Sequence changes in a minibinder against uracil-DNA glycosylase

Target, uracil-DNA glycosylase from an Actinomycetes bacterium: MIENPWLTFSPREGEPKVHPTDLPFFQGFNKGMGARKGSDKKNYLLAEHLEPHPYLGNPKADVLVLMANPGVNEKEKNPKFRMNASKLEQNRTNLIHEDLESFRSRIDSPNKPEMESAWFKPRVRELVVETSVERVTRGLFLVNFHAYHSRSWHPIPFTFPTQHYSFNLVSEAVKRDALIIMSRNMLGWFTAVPDLFDHKNRVEFLSTRSVYLTEGNLGKNAFKKILERL

Starting binder: MTPAFKELLKLIKEALKEKKEALKKSGGELTEEANNAMKKVGIIYREYKHKLTEEEIEINIKIQDEILDEIRKNR

Co-folded model of the target and the binder:
């Protein structure tokens, strides 16, 4: 089993919010990206001031969603942006699988113009209506391919050392026959977790631009299977 | 564009055509035929990856996502 690298993640004030083993790769990527010509490069830079978000929810869940990387909302574009103490603690307990409060607060709180709640709540609304906040919170695991924020997804040609832990969590989900929903970066995921090739409980979103967990974006049969597992 | 990258893209596009046809037959449902086509994509990429530059790897992943998204939109 691969030990959770986030157990020792404790950046000091002013330090990059990047796991130490990832830092050389993180800095190398941004240096290479920054040296490229073109107007789009700023969209692909990885944000060192934002807390890593490799996954959200229950690592033992029966339903997984595989995604690319965490985004950047308008407030987070400010390099001085920092999570408050309560959100930092929720982020910490999520990283080490101590509790599900980070996920629960994103789907059960009032809809605020904060990045987390405004993004997640609409995407799981149909699931919550058909089941409950509690069943969705315990039954769903969202996994980013890598932990680091950018304004837009850009493929990486290497593997961060911390990605191996996330890949192992997905491999364990394949072993327990979880239902695994894929969006973009399918080739990256198949390469990282080859067991996905033969996984029969694999589902794809009908539109990868929207990761809404709805009957319309998954199809009737897949949506029914998801509800049965929550 | 290097000869290895050109060959990879040709083979992958052919395999993705198979997925498109399989989804058309099934009315958009993932069948074993559609999954086997995706498996071909993965095997081909694995055989060619070591011959690609870092930029070619990035471009390949983006191209595949675009093709797959178009296939899903037109199922």
């Amino acid at each position: 089993m691969i030990e959770n690298p986030w157990l020792t993640f404790s950046p000091r004030e002013g330090e990059p919010k990047v796991h130490p083993t990832d830092l050389p790769f993180f800095q190398g990527f941004n240096k290479g990206m920054g040296a490229r010509k073109g107007s789009d490069k700023k969209n692909y830079l990885l944000a060192e001031h934002l807390e890593p978000h490799p996954y959200l929810g229950n690592p033992k869940a029966d339903v997984l969603v595989l995604m690319a990387n965490p985004g950047v909302n308008e407030k987070e574009k400010n390099p001085k942006f920092r999570m408050n103490a309560s959100k930092l603690e929720q982020n910490r307990t999520n990283l080490i699988h101590e509790d599900l409060e980070s996920f629960r607060s994103r789907i059960d709180s009032p809809n605020k113009p904060e990045m987390e709640s405004a993004w997640f709540k609409p995407r799981v609304r149909e699931l919550v209506v058909e089941t409950s906040v509690e069943r969705v919170t315990r039954g769903l695991f969202l996994v980013n391919f890598h932990a680091y924020h950018s304004r837009s997804w850009h493929p990486i040609p290497f593997t961060f050392p911390t990605q191996h832990y996330s890949f192992n969590l997905v491999s364990e989900a394949v072993k327990r026959d979880a239902l695994i929903i894929m969006s973009r970066n399918m080739l990256g995921w198949f390469t990282a977790v080859p067991d996905l090739f033969d996984h029969k409980n694999r589902v794809e979103f009908l539109s990868t631009r929207s990761v809404y967990l709805t009957e319309g974006n998954l199809g009737k049969n897949a949506f029914k299977k998801i509800l049965e597992r929550l | 564009m290097t000869p290895a990258f050109k060959e990879l893209l040709k083979l992958i596009k052919e395999a993705l055509k198979e997925k498109k046809e399989a989804l058309k037959k099934s009315g958009g449902e993932l069948t074993e035929e559609a999954n086997n086509a995706m498996k071909k994509v993965g095997i081909i990429y694995r055989e060619y990856k070591h011959k690609l530059t870092e930029e070619e790897i990035e471009i390949n992943i983006k191209i595949q996502d675009e093709i797959l998204d178009e296939i899903r939109k037109n199922r």

All structures described here are computational predictions, and each outcome comes from scoring the modelled interface, not from measurement.

Variant 1. E54D+E58M alters binder helix 3, where E54 rests on target P157. E58 lies against target H154, P155 and P157, hydrogen-bonding to the histidine and forming a salt bridge with target R36. Predicted affinity rises, and both changes are kept. D54 and M58 preserve the packing, while binder E55 takes over the salt bridge. Methionine may suit the nonpolar proline rings better than glutamate, although neither change is tested alone.

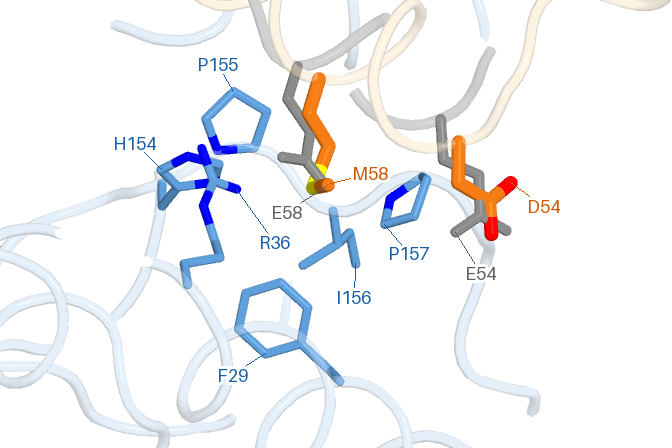
E58M and E54D near target R36, H154, P155 and P157, with old side chains gray, new ones orange and target residues blue. These views use one predicted model apiece and draw its polar contacts as dashes; the text follows the consensus of the predictions, so the two can differ.

Variant 2. K19P+D65E replaces a helix 1 lysine paired with target E204 and a helix 3 aspartate contacting target W153, R184 and the N185 backbone. The variant is predicted to bind far worse than the best design so far and is dropped. E65 still hydrogen-bonds to the target backbone, but both positions lose their salt bridges. Proline may also distort helix 1.

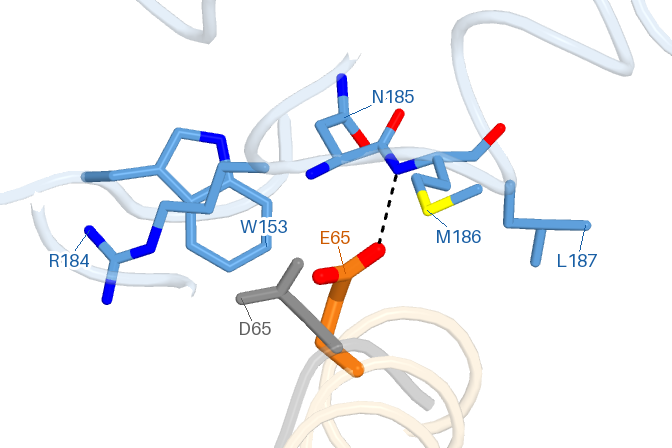
D65E beside target W153, R184, N185 and M186.

Variant 3. K19R+G42T changes the same lysine and a helix 2 glycine that only grazes target L187 and F197. The pair is predicted to stabilize the complex and is carried forward. R19 retains the salt bridge, and T42 nestles against target L187, F190, T191 and F197. Filling space on this largely hydrophobic patch is the likelier source of the gain.

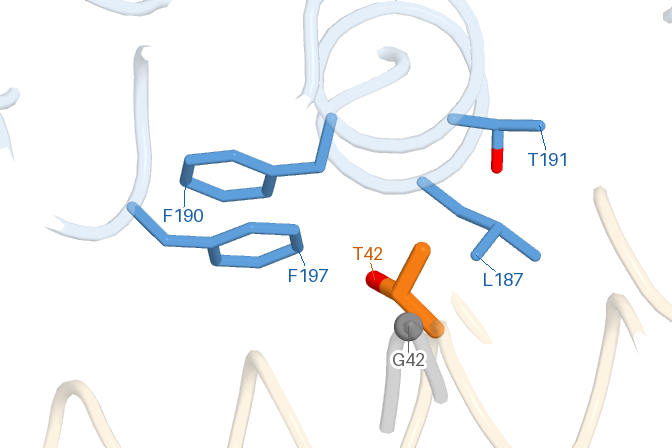
G42T with target L187, F190, T191 and F197.

Variant 4. In M38Y+K39W+D65P, the original helix 2 methionine touches target M186, L187 and F190, and the adjacent lysine meets target F197 and D198. D65 pairs with target R184. Predicted affinity falls sharply, and the changes are discarded. The binder cannot be placed reliably, so crowding by the aromatic rings and helix disruption by proline remain conjectures.

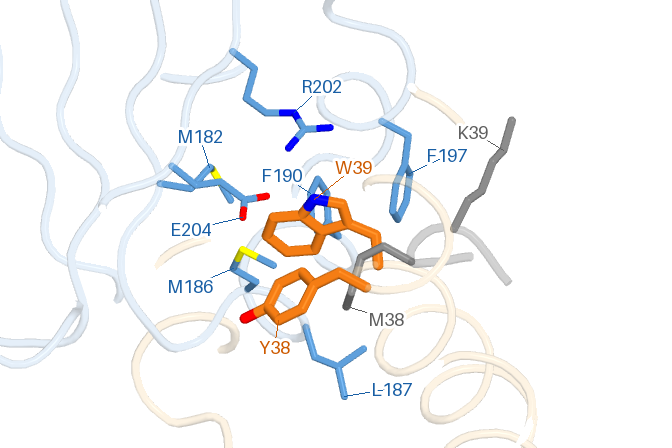
M38Y and K39W, laid onto the earlier design's pose, near target M186, L187, F190 and F197.

Variant 5. R19Y+T42L replaces the arginine paired with target E204 and the threonine on the hydrophobic patch. It is far inferior by the score and is not kept. Y19 offers a hydrogen bond in place of the salt bridge, and L42 touches target F190 and T191 but loses L187 and F197. Leucine may be too large here, and the lost charge pair may add to the cost.

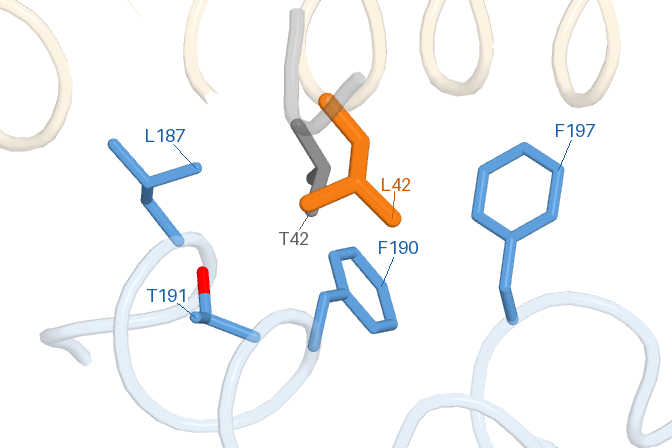
T42L with target L187, F190, T191 and F197.

Variant 6. M58F+D65H+R72M spans helix 3. M58 covers target H154, P155 and P157, D65 engages target R184 and N185, and R72 reaches the target S183 backbone, L206 and T208. The changes are predicted to destabilize the complex greatly and are dropped. F58 leaves the prolines, H65 touches only target W153, and M72 loses the backbone hydrogen bond. Lost packing and lost polar bonds probably both contribute.

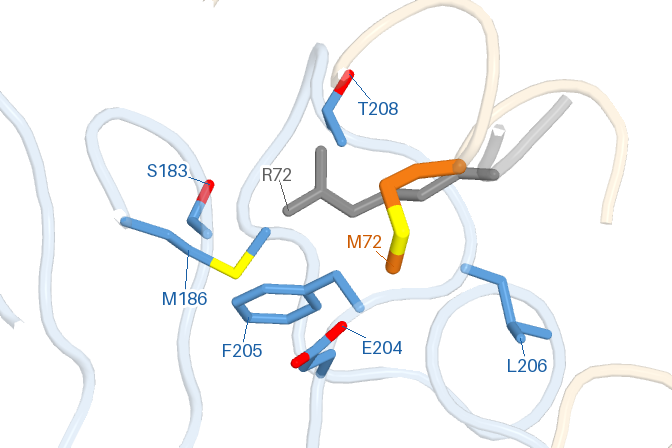
R72M near target S183, E204, L206 and T208.

Variant 7. N35V+K73E changes a helix 2 asparagine hydrogen-bonded to target R202 and a helix 3 lysine with no lasting partner. Predicted affinity falls, so the best design so far stands. V35 merely brushes target F197 and R202, and E73 remains unengaged. Valine's side chain cannot hydrogen-bond, which plausibly explains the decline.

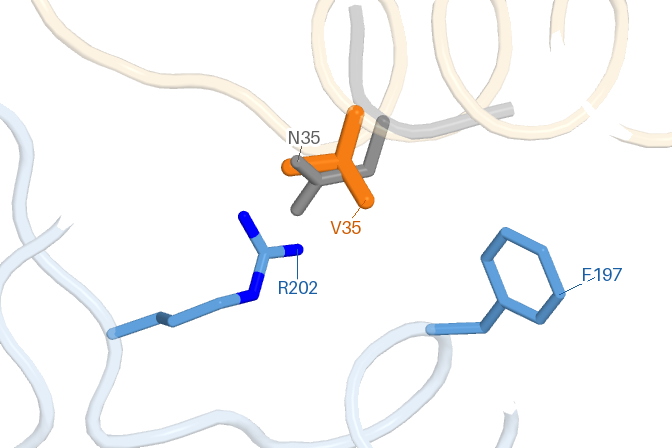
N35V beside target F197 and R202.

Variant 8. E55D+I61M alters two helix 3 residues: E55, now only marginally touching target R36, and I61, resting on target W153 and P155. Predicted affinity is essentially unchanged, and the variant is not adopted. M61 trades target W153 for L187, while D55 stays peripheral. Binder K62 gains packing, but it and D65 lose polar contacts, so gains and losses may cancel.

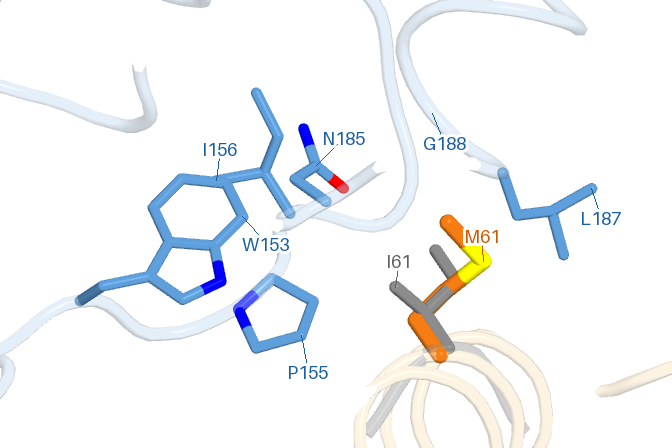
I61M among target W153, P155 and L187.

Variant 9. M38I+E55F replaces the methionine lying on target M186, L187 and F190 and the glutamate near target R36. The result is predicted to bind much worse and is set aside. I38 no longer reaches target L187, F55 adds no firm contact, and binder D65 loses its salt bridge. Branched isoleucine may fit the patch less well than long, flexible methionine.

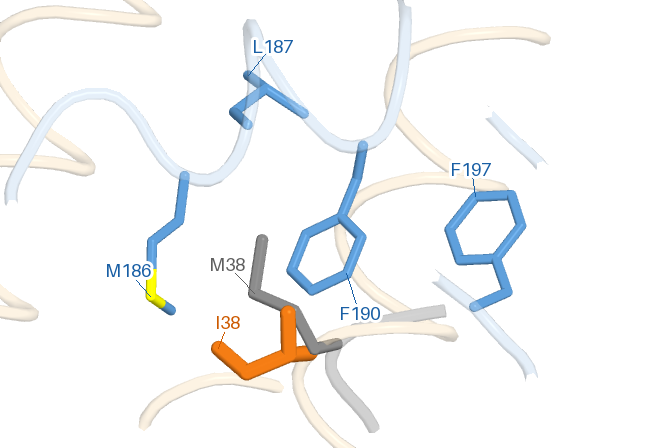
M38I with target M186, L187 and F190.

Variant 10. I61M+Q64D+R72N lies along helix 3, where I61 touches target W153 and P155, Q64 touches target L187, and R72 meets target S183, L206 and T208. Superior by the score, this becomes the best design so far. M61 spans target P155 and L187, and D64 stays on that leucine. N72 hydrogen-bonds to target E204 and the F205 backbone, while binder D69 gains a bond to the target T208 backbone. Since I61M brought no gain in variant 8, the new polar network is a plausible cause, though it is not isolated.

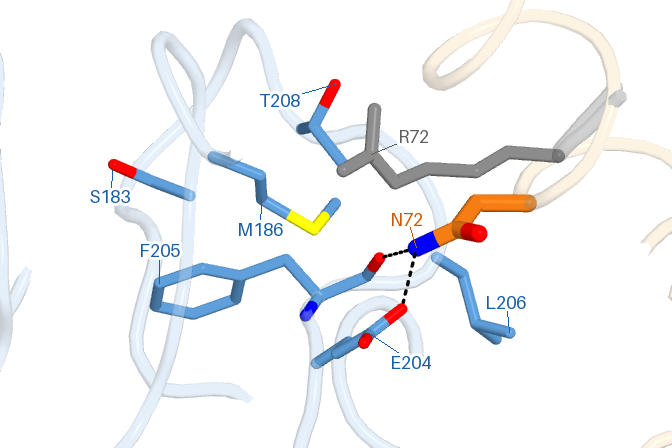
R72N near target E204, F205 and T208.

Variant 11. K62L+K73L+R75K affects helix 3 and the tail. K62 lies on target H154 and P155, K73 meets target L206 and S207, and R75 forms a salt bridge and hydrogen bond with target E204. Predicted affinity falls steeply, and none of the changes is kept. The binder shifts, leaving all three new residues without stable partners. The original residues probably help hold it in register.

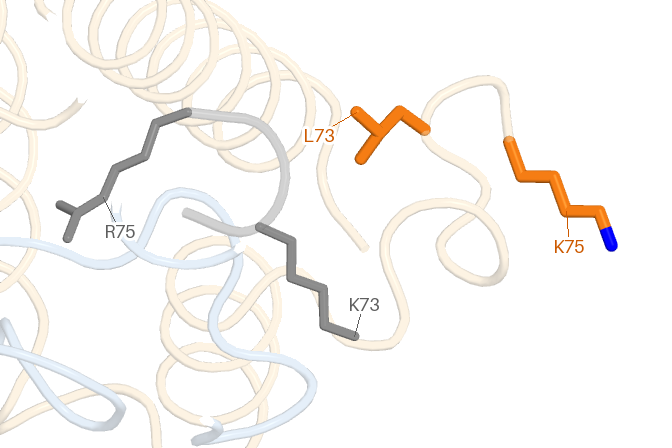
R75K and K73L, with the old binder laid onto the new pose.

Variant 12. L30F+D54F replaces a loop leucine resting on target V203 and E204 and the aspartate on target P157. This variant is predicted to bind far worse and is rejected. No dependable arrangement of the complex emerges, so contacts cannot explain the result, although either ring might be too bulky.

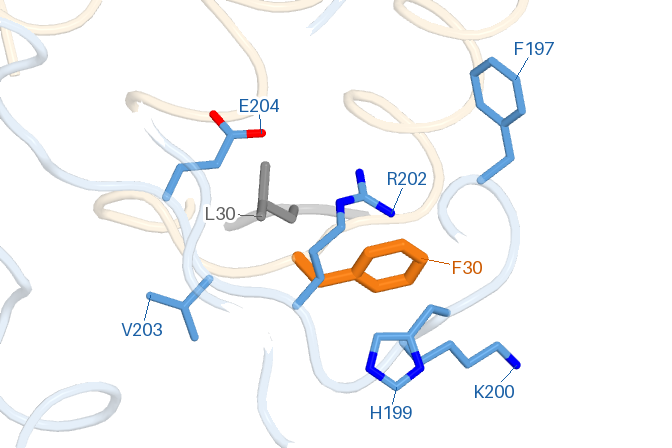
L30F near target R202, V203 and E204.

Variant 13. D64Q+N72V restores glutamine beside target L187 and replaces the asparagine bonded to target E204 and F205. It is inferior by the score and is dropped. Q64 still touches the leucine, whereas V72 retains only the packing on target T208. The lost hydrogen bonds are the likely cost, consistent with a preference for a short polar side chain at binder position 72.

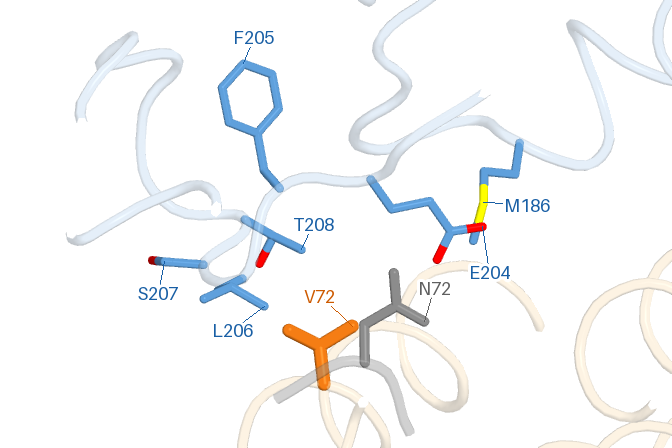
N72V near target E204, F205 and T208.

Variant 14. N35Y+T42F+M58R enlarges residues that contact target R202, the patch around target F190, and target P155 and P157, respectively. The combination is predicted to destabilize the complex severely and is discarded. The binder's position is too uncertain to assign contacts. Crowding at binder position 42 would agree with variant 5, but any of the changes could be responsible.

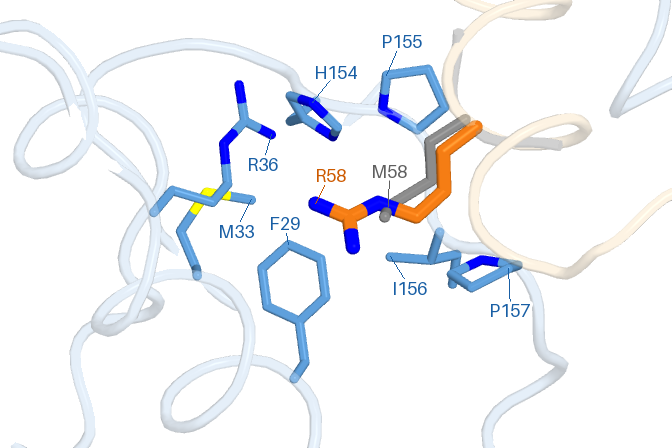
M58R near target R36, H154, P155 and P157.

Variant 15. R19M+L30A+K39R alters the arginine paired with target E204, the leucine on target V203 and E204, and the lysine on target F197 and D198. Predicted affinity falls far below that of the best design so far, which is retained. The modelling finds no trustworthy placement. Removing both a charge and nonpolar bulk beside target E204 may loosen that region.

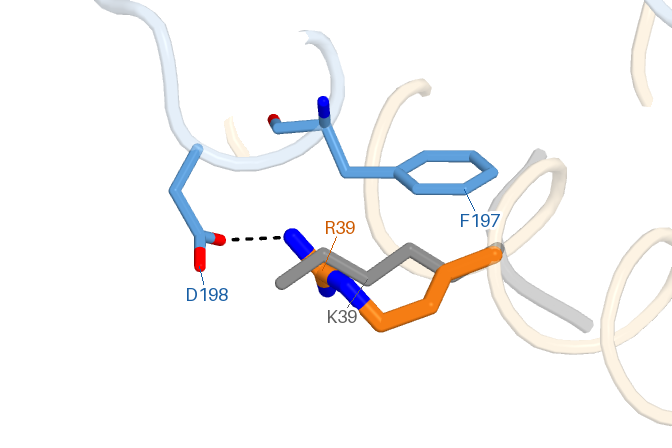
K39R beside target F197 and D198.

Variant 16. K39R+K73R exchanges that same lysine and another, which rests on target S207 and bonds through its backbone to target L206. The variant is predicted to bind about equally well and is not adopted. Both arginines reproduce the lysines' contacts, including the salt bridge to target D198. This tolerance points to R19M, L30A or both as the cause of the loss in variant 15.

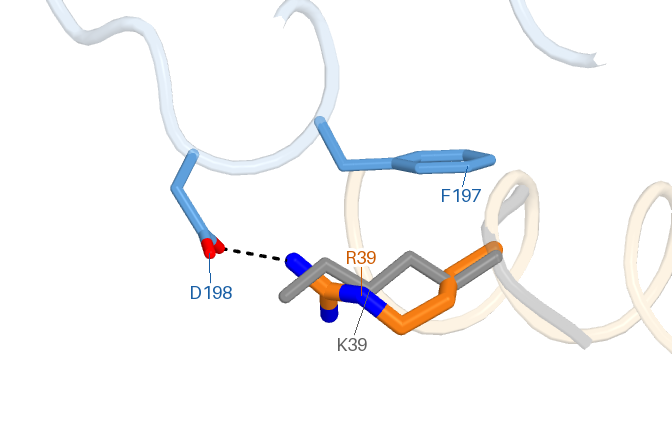
K39R with target F197 and D198.

Variant 17. D54Y+D69R+K73S changes the helix 3 residues on target P157, on target T208 and R209, and on target L206 and S207, respectively. It is far inferior by the score and is not kept. Y54 stays on the proline, but R69 and S73 disengage. The charge reversal removes the hydrogen bonds and salt bridge made by D69 and probably introduces repulsion from target R209.

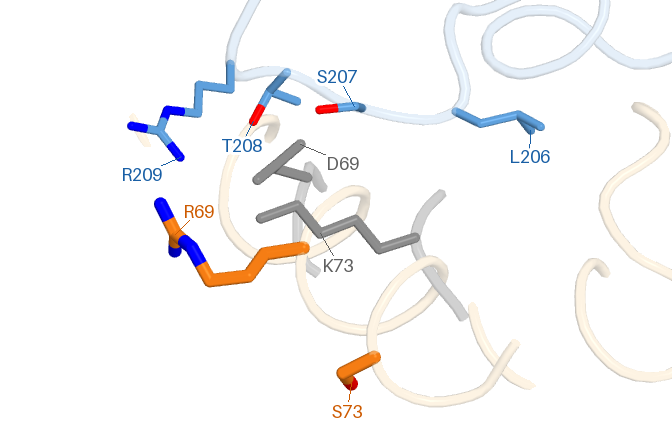
D69R and K73S near target L206, S207, T208 and R209.

The best design overall is variant 10, which carries K19R+G42T+E54D+E58M+I61M+Q64D+R72N and is predicted to bind far better than the starting binder, with a confidently modelled interface.

Final binder: MTPAFKELLKLIKEALKERKEALKKSGGELTEEANNAMKKVTIIYREYKHKLTDEEIMINMKIDDEILDEINKNR

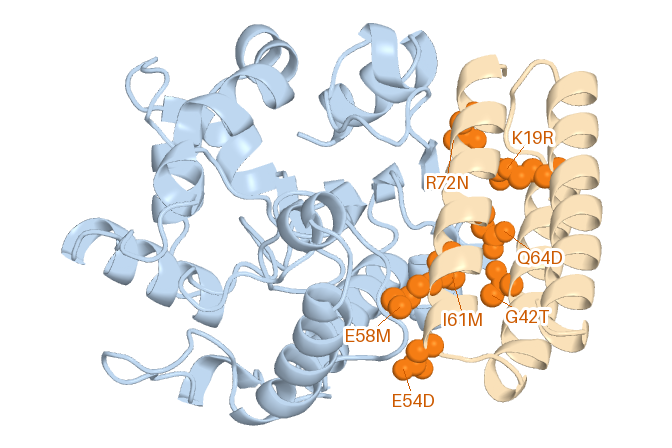
The final complex, with the target pale blue, the binder pale orange and side chains that differ from the start as orange spheres.

Because every variant combines changes, preferences at single positions are inferences. The predictions favor closely fitted packing on target L187, F190, T191 and F197, supplied by a flexible methionine at binder position 38 and a compact threonine at 42. Methionines at binder positions 58 and 61 suit the target's P155 and P157 loop, and binder L30 suits the strand at target V203.

Around this packing, the predictions favor complementary charges: binder R19 and R75 facing target E204, lysine or arginine at binder position 39 facing target D198, and binder D65 and D69 near target R184 and R209. Asparagines at binder positions 35 and 72 supply hydrogen bonds to target R202, E204 and F205. The predictions disfavor variants that put proline in the helices, add bulky rings at binder positions 30, 38 or 42, reverse the charge at 69, or replace hydrogen-bonding asparagines with nonpolar residues.